# Tuning an antibody Fv against a DUF1902 protein

The target is a DUF1902 domain-containing protein from Alcaligenaceae, and the sequence used here may be just one domain of it. Its binding site spans strands, loops and a helical surface, mixing acidic side chains with hydrophobic patches. All structures and binding outcomes here are computed rather than measured.

Target sequence: MYRVGLPFWKQVARAGLRVSFRVDVSYDKEAQVYLATSPDLKGFIVEAASMDELAREANEVVCMLMETKLHSSKAKAEPIYHHIGAAVASA

Starting Fv: VH: QVQLVQSGAEVKKPGSSVKVSCKASGGSFKSSAFTISWVRQAPGQGLEWMGGIYVTVDFTNYAQKFQGRVTITADESTSTAYMELSSLRSEDTAVYYCARSRLRRRNNVWGQGTTVTVSS VL: DIQMTQSPSSVSTSVGDRVTITCRASQDISYRLAWYQQKPGKAPKLLIYDATKLQSGVPSRFSGSGSGTDFTLTISTLQPEDFATYYCQQYRFLTSTFGGGTKVDIK

Predicted complex (target, then binder):
């Protein structure tokens, strides 16, 4: 899949092709939540007390961000999860 | 315990701009889960969310009503967030609060409020 | 932006009474709703988050219910310190909206 942030990724997504974006998942011990951010999709910021909640929230946020960035409800972006740090790796 | 300390009261003329600061003390912006939100309250009126910033990723979002007039920024090195409202009108007279939350929930740390009065 | 309709706008009541305040969202906000208490001259205080979860340090007489578009804050047995204005806030997506507020006054 073509990655969000590469040249012309918006045109690829508007053409109906699936695009991907990296998601870094960590556990913030001070806040006691899982945190998901993306190096590829600015504004993708999700926190939740559980990984199940995180995944549900992430799906809602990505849909909204695609509409905002592309002015289109047709674009689909697939998260590619990477766990960061020891606490997240154990989940 | 983190405290949010806001800049002092301001009196402004219509058409001008105001920039209110919000400094975190007793802590920092180091946790990636924190956001700074700006909420205002006109005299005798309810709360109105203006916008917010995710400080560690420098991402902002604004209420539709304020899009184009408000700019929210943060300086991590000084643990200070800023809200600038331009093209001021008399209906912008309000108390302006900053608040820190864990993203959009589960934090109730509020600044003391900054009174902005817009009059000719 | 999502509209939040809060009712009633005010209620006159007595210590010991059960108080119920409602908020309705213009579209589905799932469970992404908070309730705040505000006393004159003070910043708001968080009571309930994620529709039903009690914030630490908040008395158990406060409870929240609902999901989707209809939400309720209940004070089971009103205390003297509970006379205040209450606000709901939605935060489903990247923007947020407060309800119009409900003033709870002594009868």
């Amino acid at each position: 899949m073509y990655r969000v942030g590469l040249p012309f990724w918006k045109q690829v997504a508007r053409a109906g092709l699936r695009v991907s974006f990296r998601v870094d998942v960590s556990y913030d011990k001070e806040a006691q939540v899982y945190l998901a951010t993306s190096p590829d999709l600015k504004g993708f910021i999700v926190e939740a007390a559980s990984m199940d909640e995180l995944a549900r929230e992430a799906n809602e946020v990505v849909c909204m961000l695609m509409e905002t960035k592309l002015h289109s409800s047709k674009a689909k972006a697939e998260p590619i999860y990477h766990h960061i740090g020891a606490a997240v790796a154990s989940a | 315990q983190v405290q949010l300390v806001q800049s002092g009261a301001e009196v402004k003329k219509p058409g001008s701009s105001v920039k209110v600061s919000c400094k975190a003390s007793g802590g920092s912006f180091k946790s990636s889960a924190f956001t700074i939100s700006w909420v205002r309250q006109a005299p005798g009126q309810g709360l109105e969310w203006m916008g917010g910033i995710y400080v560690t990723v420098d991402f902002t979002n604004y209420a539709q009503k304020f899009q184009g007039r408000v700019t929210i920024t943060a300086d991590e090195s000084t643990s200070t967030a800023y809200m600038e409202l331009s093209s001021l009108r008399s209906e912008d007279t309000a108390v302006y609060y900053c608040a820190r939350s864990r993203l959009r929930r589960r934090n109730n740390v509020w600044g003391q409020g900054t009174t902005v009065t817009v009059s000719s | 932006d999502i509209q939040m309709t809060q009712s009633p706008s005010s209620v006159s009541t007595s210590v010991g009474d059960r108080v119920t305040i409602t908020c309705r969202a213009s579209q589905d906000i799932s469970y992404r709703l908070a309730w705040y208490q505000q006393k004159p001259g003070k910043a708001p205080k968080l009571l309930i988050y994620d529709a039903t979860k009690l914030q630490s340090g908040v008395p158990s007489r406060f409870s929240g219910s609902g999901s989707g578009t209809d939400f309720t804050l209940t004070i089971s047995t009103l205390q003297p310190e509970d006379f205040a204005t209450y606000y709901c806030q939605q935060y489903r997506f990247l923007t947020s909206t407060f309800g119009g507020g409900t003033k709870v006054d002594i009868k």

Binder residues carry H: or L: for the heavy or light chain, and target residues have no prefix. Numbering is sequential along each chain.

In the starting model, H:Ser31 hydrogen-bonds to Asp28, while H:Tyr54, H:Phe59 and H:Leu103 gather around Ile45. Arginines from both chains pair with Glu47, Glu57 and Glu60, and L:Phe93 rests against Met64. Each step is made on the running best and compared with it.

## Step 1: H:Asp58Ala

Is binding to the target enhanced by H:Asp58Ala?

Result: No, predicted binding is essentially unaltered. Neither side chain at this CDR-H2 position holds a steady target contact, which may be why removing a negative charge matters little. Elsewhere, L:Leu94 settles against Gly43. The starting design remains the running best.

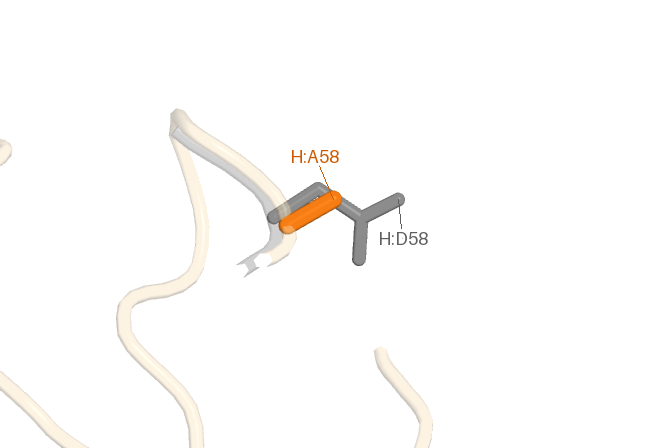
H:Asp58Ala, with the old side chain in gray and the new in orange; target residues, blue in close-ups, are too distant to appear. The close-ups each come from a single predicted structure, whose polar contacts are dashed; the discussion ignores those that don't recur across predictions.

## Step 2: H:Phe34His

Would H:Phe34His tighten or loosen the grip on the target?

Result: Neither, the model suggests. This CDR-H1 phenylalanine only grazes Glu30, and the more polar histidine finds no lasting partner. Aspiring hydrogen-bond donors gain little without an acceptor in place. The substitution is dropped.

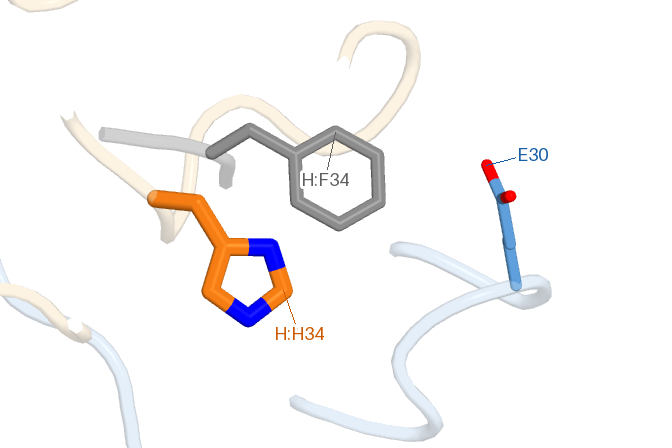
H:Phe34His beside Glu30.

## Step 3: L:Leu94Trp

Would L:Leu94Trp be considered an affinity-maturing change?

Result: No, predicted affinity stays flat. The CDR-L3 leucine just brushes Gly43, whereas tryptophan reaches the helical Met64 and Leu65. A large ring suits those hydrophobic partners, but H:Arg102 loses its contact with Ala31, possibly offsetting the gain. Leucine stays.

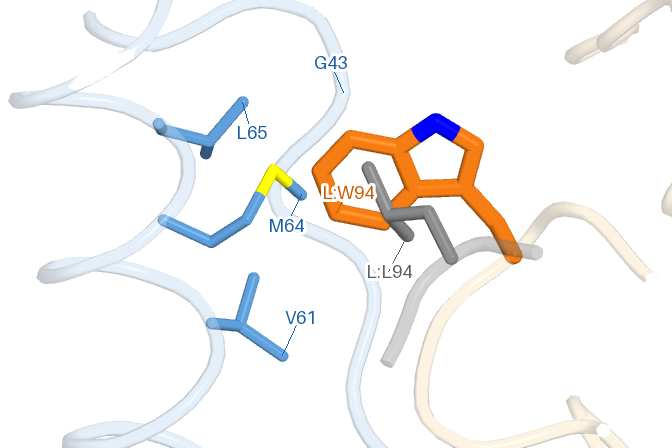
L:Leu94Trp with Gly43, Val61, Met64 and Leu65.

## Step 4: H:Ser32Ala + H:Thr56Ile + H:Leu103Arg

Is this combination beneficial, detrimental or neutral?

Result: Neutral, by prediction. In CDR-H1, serine's light touch on Asp28 and Leu35 becomes a backbone hydrogen bond from alanine to Asp28. CDR-H2 position 56 has no steady contact either way. In CDR-H3, arginine lies against Val33, giving up leucine's contacts with Ile45 and Glu47. Individual effects could be cancelling, and none of these substitutions is kept.

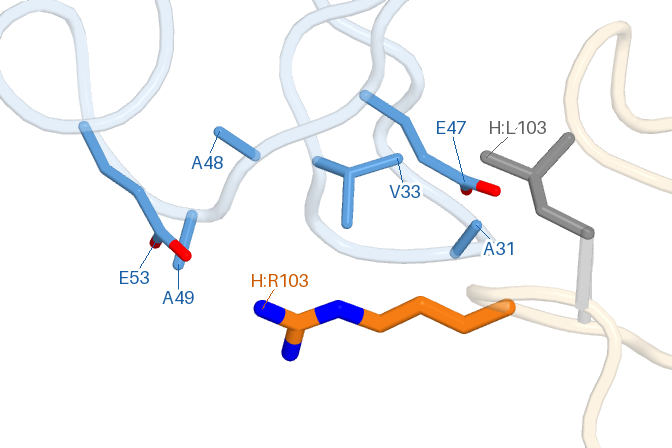
H:Leu103Arg near Ala31, Val33 and Glu47, with the old binder overlaid on the new pose.

## Step 5: H:Phe34Ile

Does H:Phe34Ile weaken binding?

Result: No, modelled binding looks unaffected. Isoleucine loses the faint Glu30 contact, as histidine did, so this position seems peripheral. New contacts elsewhere (H:Arg102 with Glu30, H:Leu103 with Val33, L:Phe93 with Val61) bring no clear benefit. Phenylalanine stays.

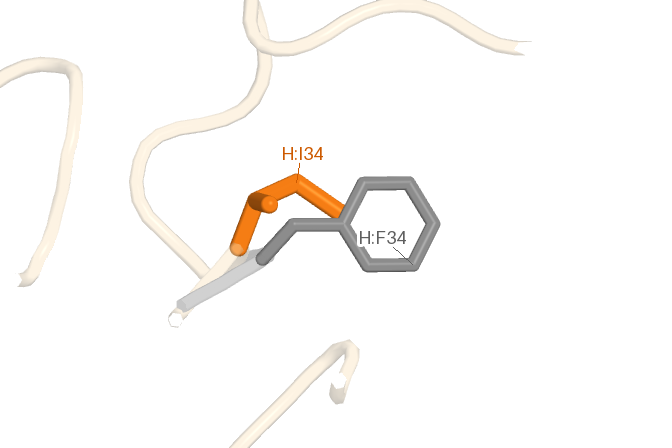
H:Phe34Ile, with no target residue near enough to draw.

## Step 6: H:Ser32Pro + H:Arg106Gly + L:Ser96Ala

Does this variant enhance binding?

Result: No, computed binding is much the same. Proline's nonpolar ring sits against Leu35, which serine only skimmed. Glycine removes a marginal CDR-H3 contact with Ala31, and CDR-L3 position 96 has no steady partner before or after. L:Phe93 picks up Glu60 while H:Arg102 leaves Ala31. The starting design is still the running best.

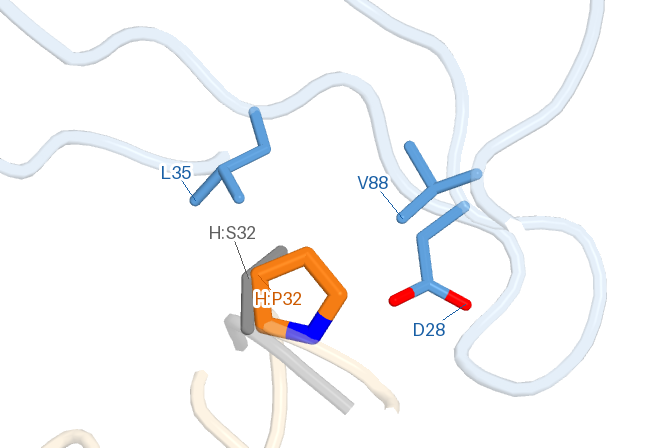
H:Ser32Pro with Asp28 and Leu35.

## Step 7: H:Leu103Ser

Would H:Leu103Ser tighten or loosen the grip?

Result: Tighten it, and by a large predicted margin. Leucine presses against Ile45 and the charged Glu47, whereas serine hydrogen-bonds to Glu47. H:Ser32 and H:Ala33 also engage Asp28, and H:Tyr54 reaches Leu35, although the L:Arg92 salt bridge to Glu60 is lost.

A plausible reading is that replacing a hydrophobic group beside a carboxylate with a small polar one lets the heavy chain seat better along the strands. This variant becomes the running best.

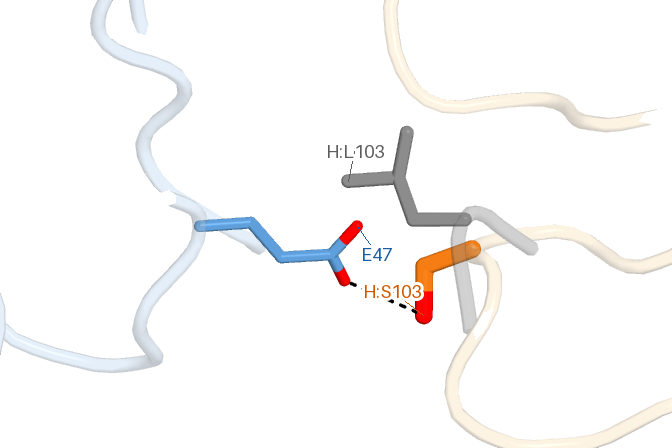
H:Leu103Ser beside Glu47, with the old binder overlaid on the new pose.

## Step 8: H:Thr35Ser + H:Tyr54Phe + L:Leu94Trp

Would this combination mature affinity?

Result: No, it sharply erodes predicted affinity. In the running best, H:Thr35 in CDR-H1 has no steady contact, H:Tyr54 in CDR-H2 covers Leu35 and Ile45 and hydrogen-bonds to Glu47, and L:Leu94 skims Gly43, Ile45, Val61 and Leu65. The variant cannot be placed reliably on the target, so its contacts offer no explanation. Losing the tyrosine hydroxyl is one suspect, but the blame cannot be assigned. The variant is discarded.

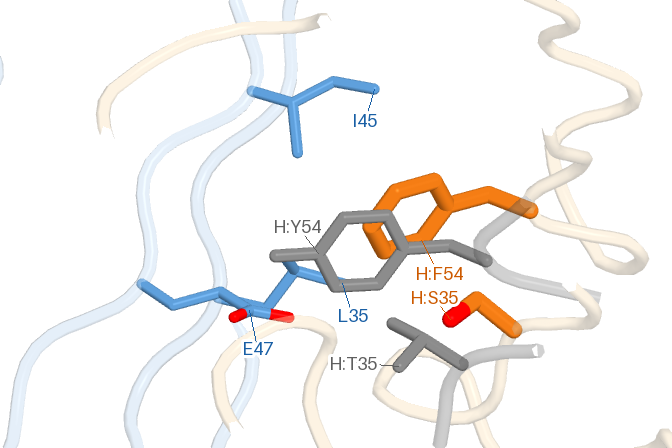
H:Tyr54Phe + H:Thr35Ser, shown with Leu35, Ile45 and Glu47.

## Step 9: H:Phe59Val

Which label fits H:Phe59Val: beneficial, detrimental or neutral?

Result: Beneficial, in the prediction. This CDR-H2 phenylalanine lies across the loop residues Gly43, Phe44 and Ile45. Valine gives up Phe44 but keeps the others, while H:Val57 now meets Thr37 and L:Leu94 nestles against Val61 and Leu65. The smaller hydrophobic side chain probably lets its neighbours move closer. It joins H:Ser103 in the new running best.

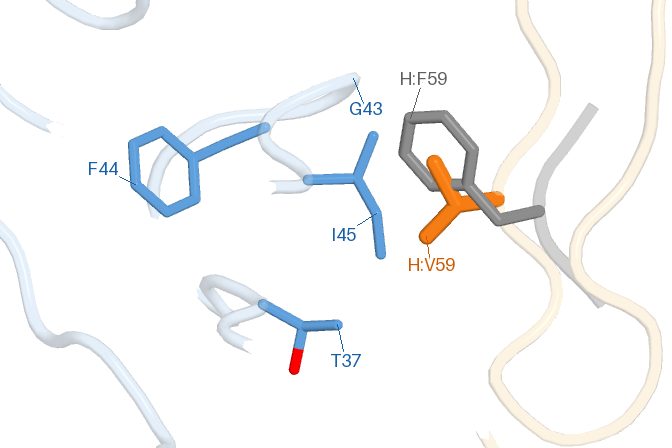
H:Phe59Val with Thr37, Gly43, Phe44 and Ile45.

## Step 10: H:Tyr54Phe

Does H:Tyr54Phe weaken binding?

Result: Yes, it is predicted to. Phenylalanine preserves the ring's contacts with Leu35 and Ile45 and still touches Glu47, but can no longer hydrogen-bond to it. Since only the hydroxyl is removed, that bond is the likely cause, and its loss may have contributed in step 8. Tyrosine stays.

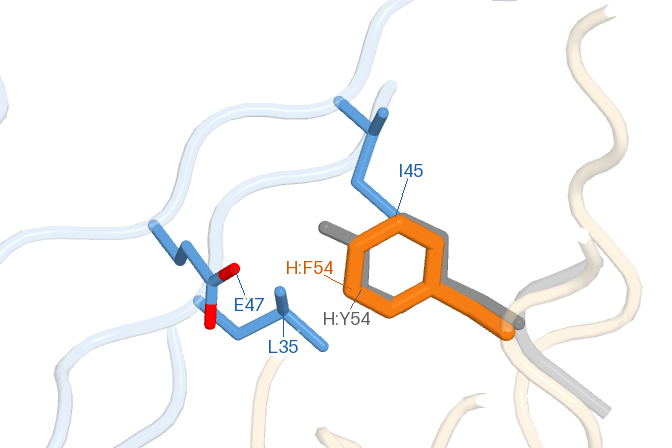
H:Tyr54Phe with Leu35, Ile45 and Glu47.

## Step 11: L:Phe93Trp

Is binding enhanced by L:Phe93Trp?

Result: No, it is expected to be essentially unaltered. Both rings at this CDR-L3 position lie along the helix at Glu60, Val61 and Met64. Tryptophan adds a hydrogen bond to Glu57, while H:Arg102 loses Ala31. Either aromatic appears to serve, and phenylalanine is retained.

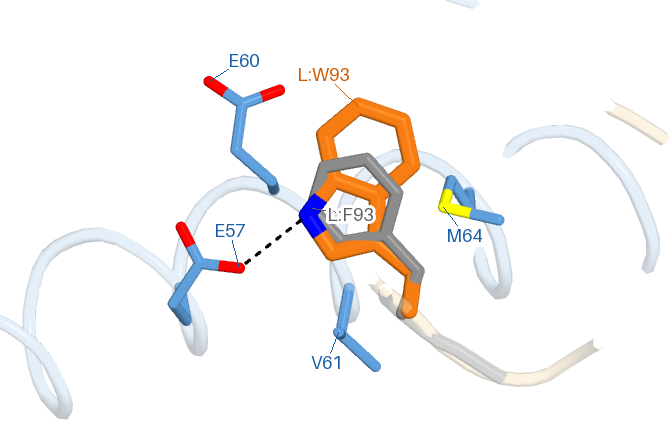
L:Phe93Trp with Glu57, Glu60, Val61 and Met64.

## Step 12: H:Tyr54Phe + H:Arg104Glu + L:Phe93Leu

Would this combination tighten or loosen the grip?

Result: Loosen it greatly, according to the model. H:Phe54 retains only Ile45. In CDR-H3, arginine's slight contact with Glu47 disappears with glutamate, which acidic surroundings may repel. L:Leu93 holds Met64 but loses Glu60 and Val61.

The pose shifts, separating H:Ser32 from Asp28, H:Val57 from Thr37 and H:Val59 from Ile45. The drop exceeds that of H:Tyr54Phe alone, suggesting that one or both of the other substitutions add harm. None is kept.

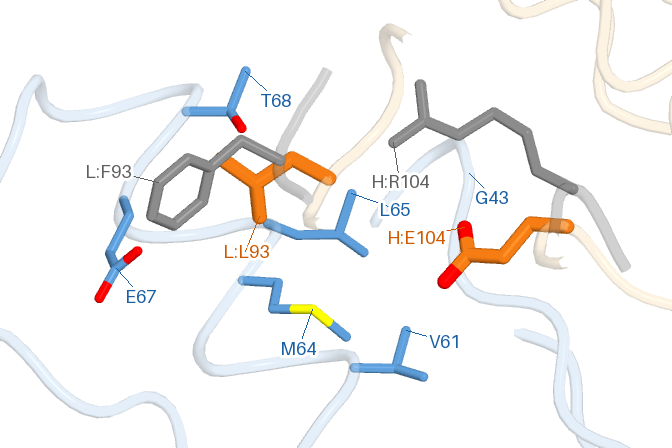
L:Phe93Leu and H:Arg104Glu, shown with Gly43, Val61, Met64 and Leu65, the old binder overlaid on the new pose.

## Step 13: H:Ser32Ala

Would H:Ser32Ala count as affinity-maturing?

Result: No, computed affinity stays flat. Serine bonds to Asp28 through both its backbone and its side chain. Alanine keeps the backbone bond, so the hydroxyl seems dispensable here, unlike that of H:Tyr54. The running best is unchanged.

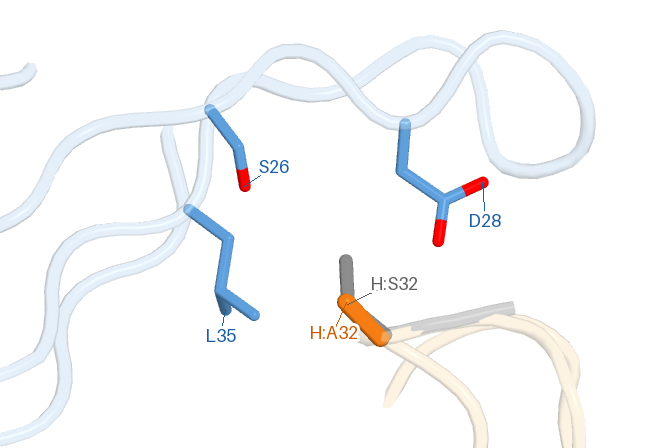
H:Ser32Ala with Ser26, Asp28 and Leu35.

## Step 14: H:Ser32Gln

Is H:Ser32Gln beneficial, detrimental or neutral?

Result: Neutral, as modelled. Glutamine also keeps the backbone bond to Asp28, while its longer side chain bonds to Ser26 instead. Trading one polar partner for another apparently gains nothing, so serine stays.

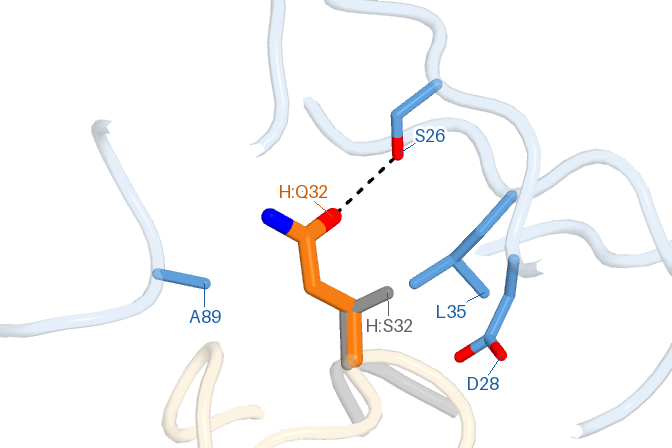
H:Ser32Gln with Ser26, Asp28 and Leu35.

## Step 15: H:Arg102Val

Does H:Arg102Val weaken binding?

Result: No, predicted binding looks unaffected. This CDR-H3 arginine leans on Glu30 and Ala31 without forming a salt bridge, and valine makes the same contacts. The charge seems to contribute little. The substitution is not carried forward.

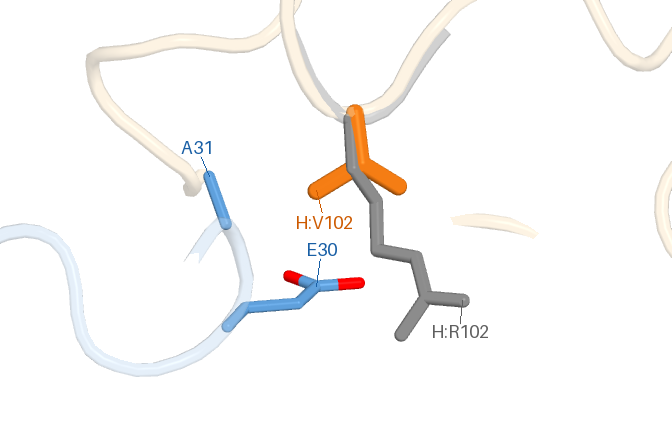
H:Arg102Val with Glu30 and Ala31.

## Step 16: H:Arg102Pro + H:Ser103Arg + H:Arg105Gly

Is binding enhanced by this CDR-H3 variant?

Result: Yes, predicted binding is enhanced, though the contacts do not explain why. Proline loses Glu30 and only grazes Ala31. At position 103, serine by now merely brushes Ala31 and Glu47, and arginine does likewise while also skimming Val33. Glycine gives up H:Arg105's hydrogen bond to the Ala31 backbone.

Proline restricts a backbone and glycine frees it, so a better loop shape is possible, but no single substitution can be credited. All are kept in the new running best.

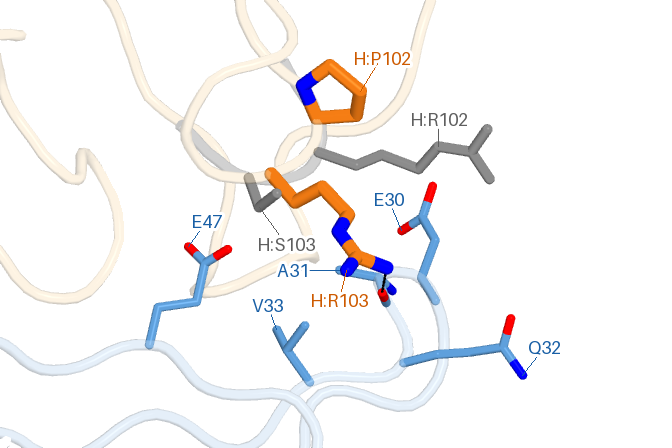
H:Ser103Arg + H:Arg102Pro near Glu30, Ala31, Val33 and Glu47.

## The resulting design

The best design overall is the step 16 variant, which differs from the start by H:Phe59Val + H:Arg102Pro + H:Leu103Arg + H:Arg105Gly. It is predicted to bind far better than the starting Fv, with a confidently modelled interface.

Final Fv: VH: QVQLVQSGAEVKKPGSSVKVSCKASGGSFKSSAFTISWVRQAPGQGLEWMGGIYVTVDVTNYAQKFQGRVTITADESTSTAYMELSSLRSEDTAVYYCARSPRRGRNNVWGQGTTVTVSS VL: DIQMTQSPSSVSTSVGDRVTITCRASQDISYRLAWYQQKPGKAPKLLIYDATKLQSGVPSRFSGSGSGTDFTLTISTLQPEDFATYYCQQYRFLTSTFGGGTKVDIK

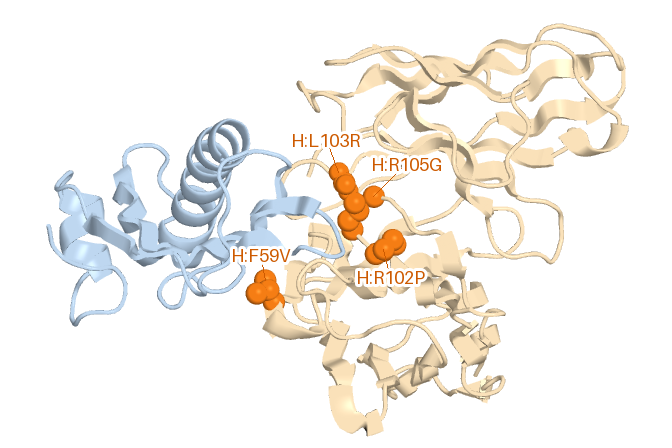
The final complex, with the target in pale blue, the binder in pale orange and side chains that differ from the start as orange spheres.

## What this target wants from a binder

Along the strands, the predictions favor a tyrosine at H:54, with its ring on Leu35 and Ile45 and its hydroxyl on Glu47. Compact hydrophobic neighbours suit it: H:Val57 meets Leu35 and Thr37, and H:Val59 meets Gly43 and Ile45, with H:Asn61 bonding to the Gly43 backbone. H:Ser31, H:Ser32 and H:Ala33 hold Asp28, partly through backbone bonds, and H:32 tolerates several side chains.

On the helix, the modelled interface pairs L:Arg32 with Glu53 and Glu57, L:Arg92 with Glu57 and L:Tyr31 with Glu53, although no step tests these positions. Phenylalanine or tryptophan at L:93 covers Val61 and Met64, and L:Leu94 meets Val61 and Leu65.

In CDR-H3, the predictions favor serine over leucine at H:103, or arginine there alongside H:Pro102 and H:Gly105. They argue against removing the H:Tyr54 hydroxyl or keeping a bulky phenylalanine at H:59. Glutamate at H:104 and leucine at L:93 also deserve caution, though they are tested only in combination.